Changing a minibinder against a DUF402 protein

The target is a DUF402 domain-containing protein from Chryseomicrobium.

Target sequence: MTTLTIKSFKHPDILHYEWQTTFLAETDDYLVVSSKAGRQLTHYTRGAVFTVPHDSIEIFMKDQWFSASFDVVDDQIVSAYCNIAHPPVFLENEVHFVDYDVDYVKRPETGWQVVDEDEFLENSIRYGYSEELKVRVYKELHDLIQHVENKTFPFNEDFLETIR

Starting minibinder sequence: QEEDEELRDFFAFLKYLLARLEDGTLVRSDVIFLVFVLKVYGGFDAEDDEDDEEEFDEFGFTEEQRELLRQLRRALIRREQ

Computed backbone of the complex, before any changes:
């Protein structure tokens, strides 16, 4: 079992979150990891540690600006959390990426929603996002929303059956 | 400049989406996207005053770009009625 430490950053290089995962699969296009219920999520921005109560399967796209995390309970996907982020950098046993605040989230009680628009606006000022960077985030969000709508990887049934 | 070119391409895409909104062929994913873009620039709020001629001025857009954003906002609000 290969352990990978995931580190997310705020623009351009401010360490934000850290958590432990288990390597599952890798292709030229993506990385798949699992993370266990009871894992500790270190939140450097708040100076806190959280315990995550659900097993998750997490996918990091290598050439697209998103990651997807699927929470699995009793062999069912109960929620999905997709984060707009720069494609990761792979180091020995670590995966690093810059988080651009905007999330596309599905919860049991709601359909898919874009969330954290206010955080994106606030951080665009705080961390100095250029207009070019913001436009890139918009483009990548649009593409993510279309992946979900069109059920293309990782939202296609063939893949989802393999992780639940 | 490359930055100006990407911004122009982005606004060309928004113009395409306005046409789809006006002819009734805009897909749900594009509606979600447009609402997000307008929220970021402060132009889509349920209680917003339609009379604000100076919306979008603070972002360095050309007058053509600002007018496109105003048109998108009006069309989305009209759709919700």
């Amino acid at each position: 079992m290969t352990t990978l430490t995931i580190k997310s950053f705020k623009h351009p290089d401010i360490l934000h979150y850290e958590w432990q995962t288990t390597f599952l699969a890798e292709t030229d296009d993506y990385l798949v990891v699992s993370s266990k219920a009871g894992r500790q999520l270190t939140h450097y921005t708040r100076g806190a540690v959280f315990t995550v109560p659900h097993d998750s399967i997490e996918i990091f796209m290598k050439d697209q600006w998103f990651s997807a995390s699927f929470d699995v309970v009793d062999d069912q996907i109960v929620s999905a959390y997709c984060n707009i982020a720069h494609p990761p950098v792979f180091l020995e046993n670590e995966v690093h990426f810059v988080d651009y605040d905007v999330d596309y989230v599905k919860r049991p009680e709601t359909g898919w929603q874009v969330v954290d628009e206010d955080e994106f606006l606030e951080n665009s000022i705080r961390y100095g996002y250029s207009e070019e960077l913001k436009v890139r985030v918009y483009k990548e969000l649009h593409d993510l929303i279309q992946h979900v709508e069109n059920k293309t990887f990782p939202f296609n049934e063939d893949f989802l059956e393999t992780i639940r | 400049q490359e930055e100006d070119e990407e911004l122009r391409d982005f606004f060309a895409f928004l113009k395409y989406l306005l046409a789809r909104l006006e002819d009734g062929t805009l897909v749900r994913s594009d509606v979600i996207f447009l609402v997000f873009v307008l929220k970021v620039y402060g132009g889509f709020d349920a209680e917003d005053d339609e009379d604000d001629e100076e919306e979008f001025d603070e972002f360095g857009f050309t007058e053509e770009q600002r007018e496109l954003l105003r048109q998108l906002r009006r069309a989305l609000i009209r759709r919700e009625q």

Every structure and every shift in binding described here is computed, not measured.

Trial 1. The change is K39F. Lys39, in the binder's second helix, lies against the target's Glu117 and forms a salt bridge with it. The prediction is that K39F greatly strengthens binding, and it is carried forward. Phe39 gives up the salt bridge but covers the target's Glu117, Asp118 and Leu121. Elsewhere, binder Ser29 meets target Ile145, binder Val37 meets target Tyr138, and binder Phe36 trades target Val114 for Phe120. A ring buried against leucine and the carbon portions of acidic side chains is probably worth more here than an exposed charge pair.

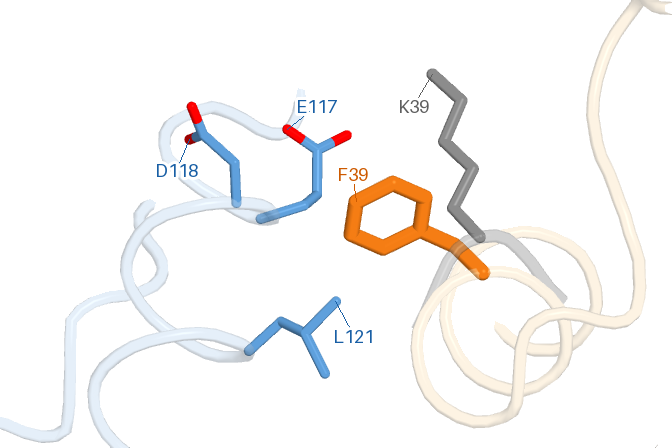
K39F beside target Glu117, Asp118 and Leu121, with the old side chain in gray, the new one in orange and the target's residues in blue. Each close-up shows one of several predicted models, with close polar atoms joined by dashes; the text counts only contacts that most of the models share.

Trial 2. The changes are S29R/F61I. Ser29, in the second helix, touches target Ile145, and Phe61, in a loop, rests against target Glu131. Placed in the best design so far, the pair shifts predicted binding sharply for the worse and is dropped. The variant cannot be positioned reliably on the target. Arginine may crowd a spot that suits serine, or isoleucine may be a poor substitute for a flat ring.

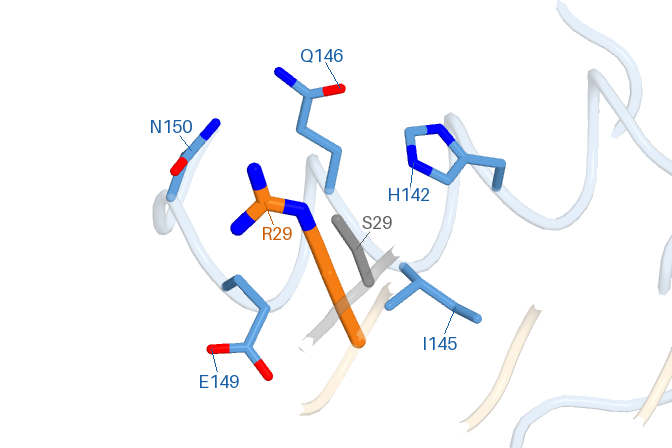
S29R near target His142, Ile145, Gln146 and Glu149.

Trial 3. The changes are E6R/L7E/D30N/F61A. In the first helix, Glu6 grazes target Glu132 and Val135, and Leu7 grazes Val135. Asp30 hydrogen-bonds to target His142, and Phe61 contacts target Glu131. Given these changes, the model expects greatly diminished binding, so none is kept. No trustworthy complex emerges. Possible costs include a new acid at position 7 near the target's glutamates, an altered partner for His142 and the missing ring at 61.

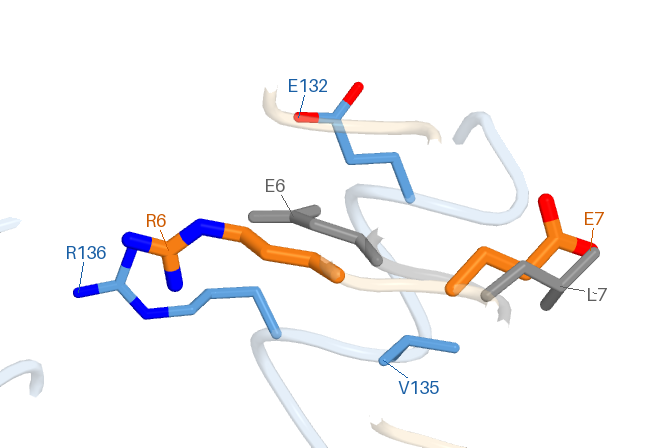
E6R and L7E near target Glu132, Val135 and Arg136, with the variant laid onto the earlier design's pose.

Trial 4. The changes are E6R/L7I. Both original residues only brush target Val135, and Glu6 also brushes target Glu132. The forecast is that the pair weakens binding severely, and it is set aside. The binding arrangement becomes uncertain, which such light contacts do not explain. Arginine near Glu132 looks attractive on charge alone, yet both variants containing E6R fare badly, though neither tests it by itself.

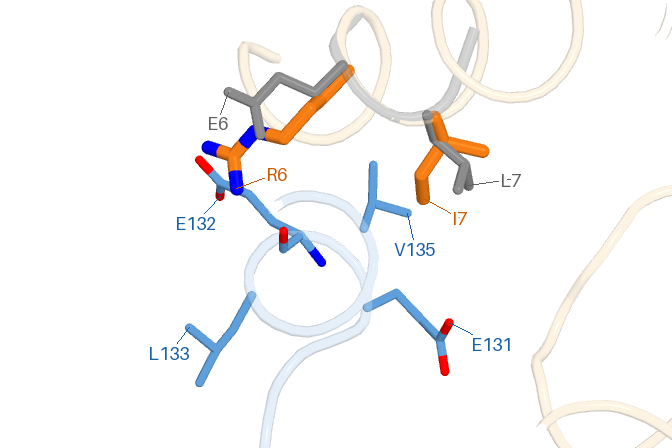
E6R and L7I near target Glu131, Glu132 and Val135, with the variant superimposed on the earlier design's pose.

Trial 5. The change is V40A. Val40, late in the second helix, sits against the target's Phe120 and Tyr138. In the best design so far, V40A moves predicted binding far in the unfavorable direction, so valine stays. The model finds no dependable placement for the variant. Alanine is probably too short to fill the space beside the two rings.

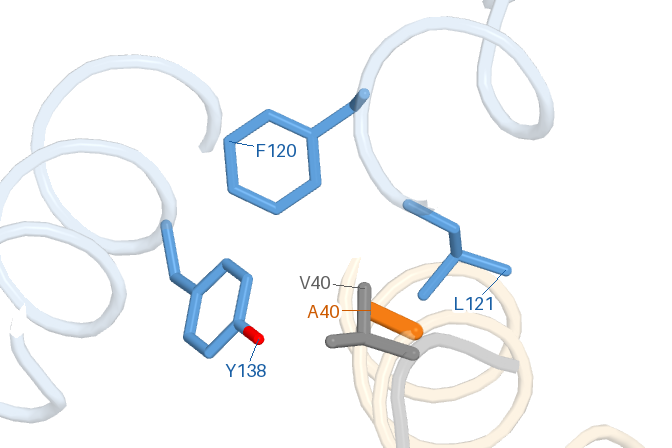
V40A beside target Phe120, Leu121 and Tyr138.

Trial 6. The changes are E3R/F10Y/F13Y/F39I. Glu3 lies against target Glu132, acid beside acid. Phe10 contacts target Val135 and Tyr138, Phe13 contacts target His142, and Phe39 covers target Glu117, Asp118 and Leu121. With this set, the model expects much poorer binding, and it is discarded. No credible complex is available to inspect. The added hydroxyls may be hard to bury, or isoleucine may cover too little surface, but the causes cannot be separated.

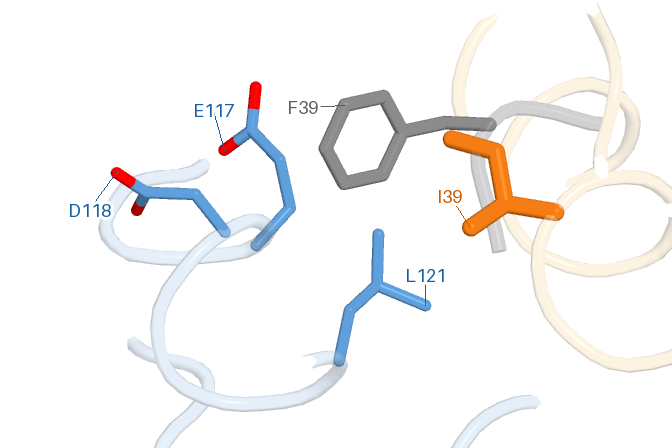
F39I beside target Glu117, Asp118 and Leu121.

Trial 7. The change is F61L, at the loop residue that leans on target Glu131. The prediction is that F61L weakens binding greatly, so phenylalanine is retained. Leu61 makes no lasting contact with the target, and the binder shifts position. Its Arg28 loses a salt bridge to target Glu149, while its Ser29 and Ile32 both leave target Ile145. The ring seems to brace the whole arrangement in a way that a smaller hydrophobic side chain does not. This may also contribute to the results with F61I and F61A.

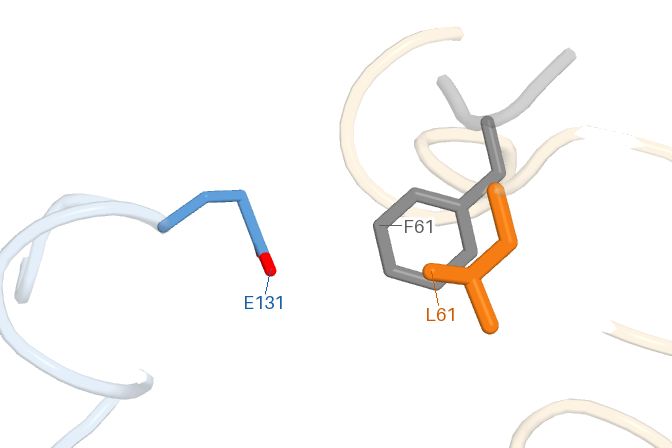
F61L beside target Glu131.

Trial 8. The change is F10S. Phe10 extends from the first helix onto target Val135 and Tyr138. Introduced into the best design so far, F10S tips predicted binding heavily for the worse and is rejected. Where the variant would sit is unclear. A small polar serine probably leaves bare the hydrophobic patch that the ring covers.

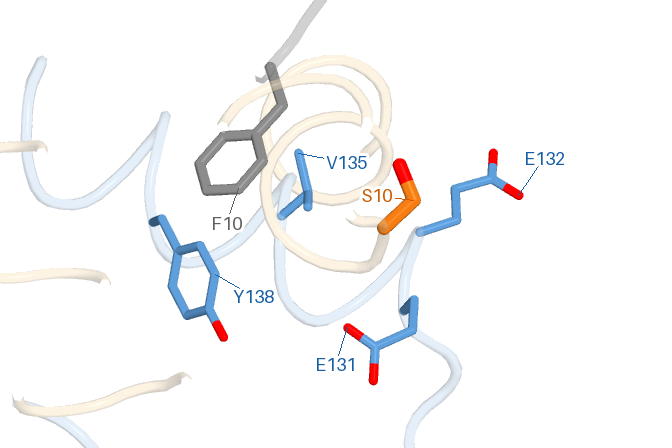
F10S near target Glu131, Val135 and Tyr138, with the variant overlaid on the earlier design's pose.

Trial 9. The changes are E3Y/L7Q/S29I/V40M. Glu3 adjoins target Glu132, Leu7 skims target Val135, Ser29 touches target Ile145, and Val40 meets target Phe120 and Tyr138. Given these four, the model expects markedly reduced binding, and none goes forward. It cannot settle on a bound structure. The larger side chains at 29 and 40 might hold the second helix away from the target, although no single change can be blamed.

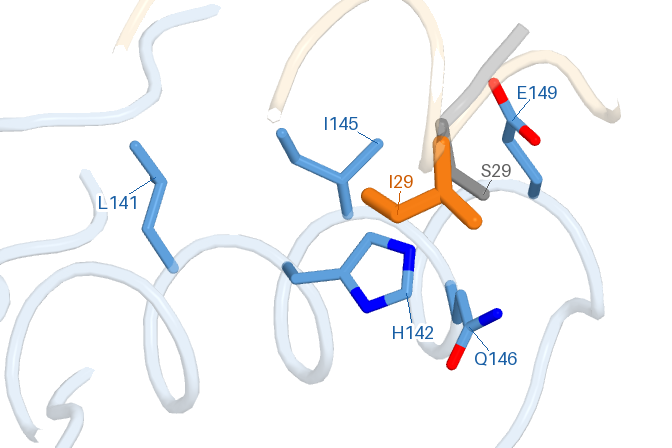
S29I near target Leu141, His142 and Ile145, with the variant placed onto the earlier design's pose.

Trial 10. The change is F36M. Phe36, in the second helix, nestles among the target's Val102, Glu117, Phe120, Tyr138 and Leu141. The forecast is that F36M weakens binding drastically, so Phe36 remains. The variant has no convincing docked position. Methionine is hydrophobic too, but its slim, flexible chain probably cannot fill this largely nonpolar pocket as a rigid ring does.

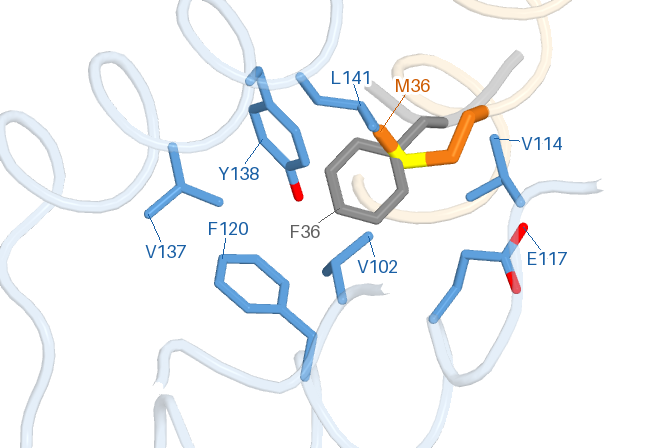
F36M among target Val102, Glu117, Phe120, Tyr138 and Leu141.

Trial 11. The changes are F36Y/F61S. Phe36 occupies that same pocket, and Phe61 lies against target Glu131. Applied to the best design so far, the pair shifts predicted binding very unfavorably and is not kept. The modelled complex is unreliable. Tyrosine's hydroxyl may fit poorly in the pocket, but losing the ring at 61 is already costly in trial 7 and could be explanation enough.

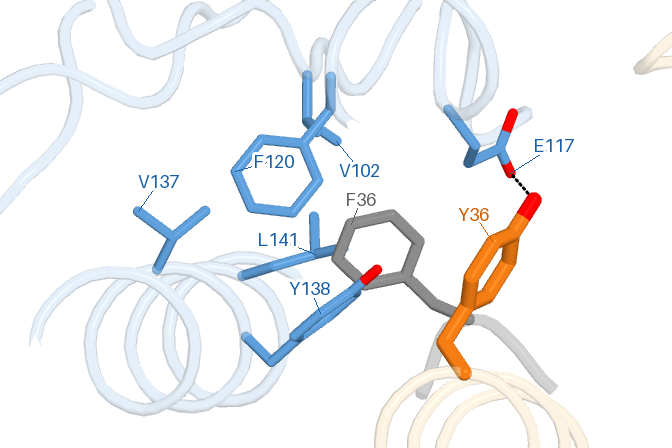
F36Y among target Val102, Phe120, Tyr138 and Leu141.

Trial 12. The changes are V40N/L76M. Val40 contacts target Phe120 and Tyr138, while Leu76, in the third helix, has no consistent contact with the target. Given this pair, the model expects improved binding, and both changes join the best design so far. Asn40 touches the same two rings, Met76 stays off the interface, and binder Leu7 gains contact with target Glu131. Asparagine is close to valine in bulk, so position 40 may depend more on size than on hydrophobicity. Methionine could also act through the binder's fold, so neither change can take the credit alone.

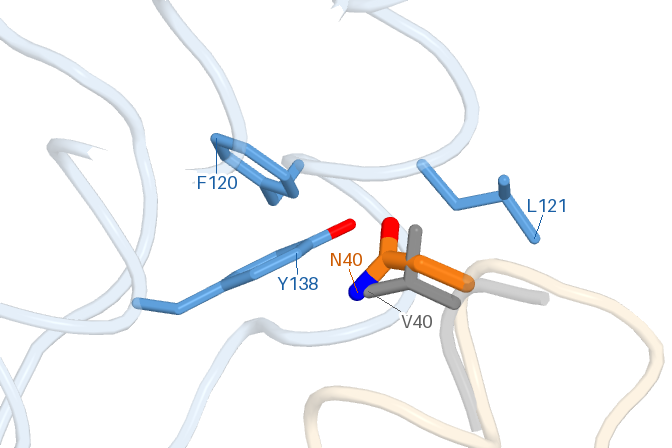
V40N beside target Phe120, Leu121 and Tyr138.

Trial 13. The changes are E6Q/R28H/F36R/Y41F. Glu6 lightly touches target Glu132 and Val135, and Phe36 fills its pocket. Arg28 forms a salt bridge with target Glu149 and hydrogen-bonds to target Tyr104 and the backbone of Trp112. Tyr41, just past the second helix, lies against target Tyr138 and hydrogen-bonds to it and to Glu131. The prediction is that this set weakens binding greatly, and it is dropped. No believable bound structure results. Histidine lacks arginine's reach, phenylalanine lacks tyrosine's hydroxyl, and Arg36 brings charge to a mostly nonpolar pocket, so several penalties are plausible.

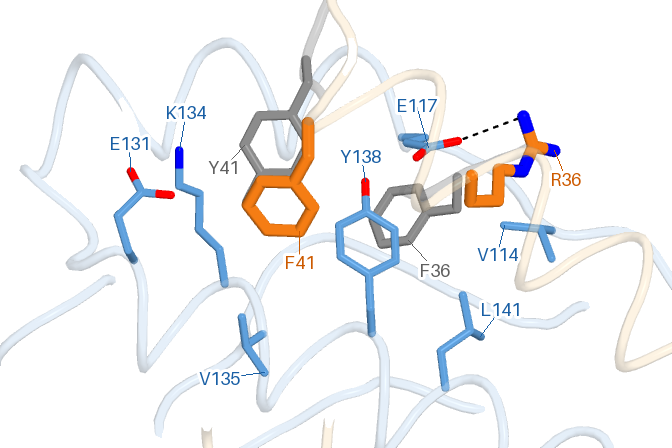
F36R and Y41F near target Glu117, Glu131, Tyr138 and Leu141.

Trial 14. The change is R66A. Arg66, in the third helix, makes no persistent contact with the target. Placed in the best design so far, R66A leaves predicted binding about where it was and is not adopted. Ala66 makes no such contact either, which suggests that this side chain contributes little to the interface.

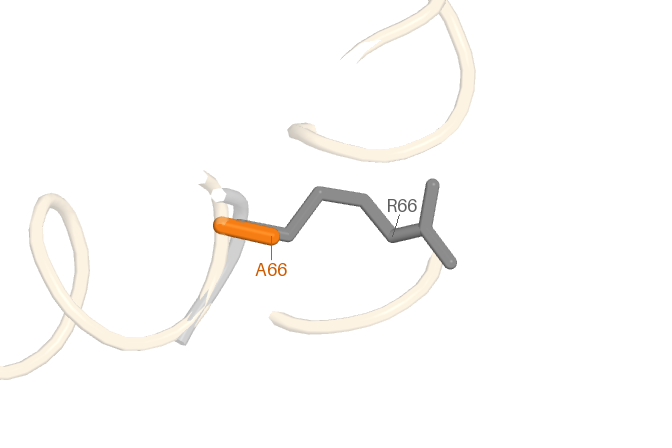
R66A, with no target residue close enough to be drawn.

Trial 15. The changes are D4S/L7I/L18K/F59Y. Asp4, in the opening loop, lies against the like-charged target Glu132. Leu7 contacts target Glu131, Glu132 and Val135, Leu18 in the first helix has no regular target contact, and Phe59 in a loop touches target Glu131. Given these changes, the model expects improved binding, and all four are kept. Ser4 stays against Glu132 and now hydrogen-bonds to it. Ile7 and Tyr59 preserve their predecessors' contacts, and Lys18 remains off the interface. Trading repulsion for a hydrogen bond is a plausible source of the gain, although D4S is not tested alone. The presence of L7I here also points suspicion toward E6R in trial 4, though the surrounding design differs.

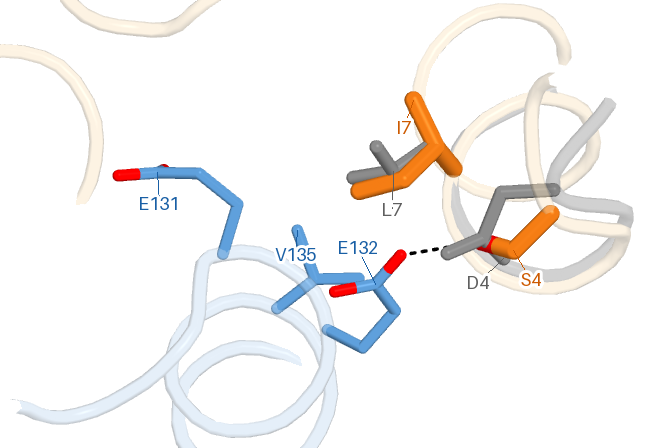
L7I and D4S beside target Glu131, Glu132 and Val135.

The best design overall comes from trial 15 and carries D4S/L7I/L18K/K39F/V40N/F59Y/L76M. It has a confidently modelled interface and is predicted to bind far better than the starting design.

Final minibinder sequence: QEESEEIRDFFAFLKYLKARLEDGTLVRSDVIFLVFVLFNYGGFDAEDDEDDEEEFDEYGFTEEQRELLRQLRRAMIRREQ

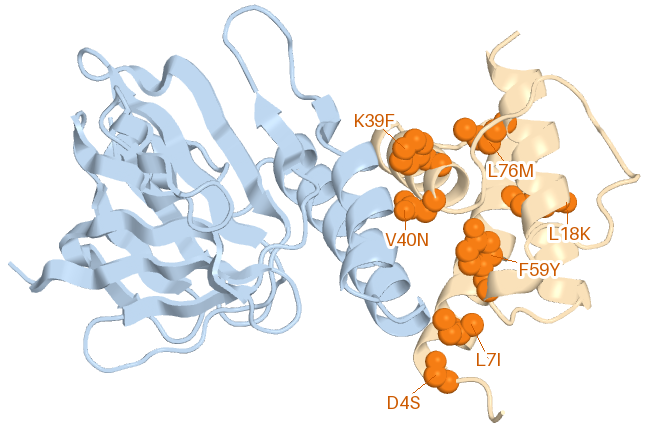
The whole final complex, with the target in pale blue, the binder in pale orange and the side chains that differ from the start as orange spheres.

For this target, the predictions favor a set of well-fitted aromatic rings. On the binder's second helix, Phe36 fills the pocket lined by target Val102, Phe120, Tyr138 and Leu141, and Phe39 covers target Glu117, Asp118 and Leu121. Binder Phe10 lies over target Val135 and Tyr138, and binder Phe61 braces against target Glu131. Single changes support phenylalanine at all four positions. Binder Phe13 and Phe33 add contact with target His142, while position 40 appears to suit a medium-sized side chain, valine or asparagine, against target Phe120 and Tyr138.

Around these rings, the favored design keeps specific polar partners: binder Arg28 for target Glu149, Tyr104 and the Trp112 backbone, Asp30 for target His142, and Tyr41 for target Glu131 and Tyr138. It also has a small serine at 29 beside target Ile145 and a neutral hydrogen-bonding serine at 4 beside target Glu132. The case for these is less direct, since they are only ever changed in groups.

The predictions argue against methionine at 36, serine at 10, leucine at 61 and alanine at 40, and more tentatively against bulk at 29 or arginine at 6. They also caution against choosing by charge alone, since even beside the acidic Glu117 and Asp118 of this target they prefer a broad ring to a lysine salt bridge.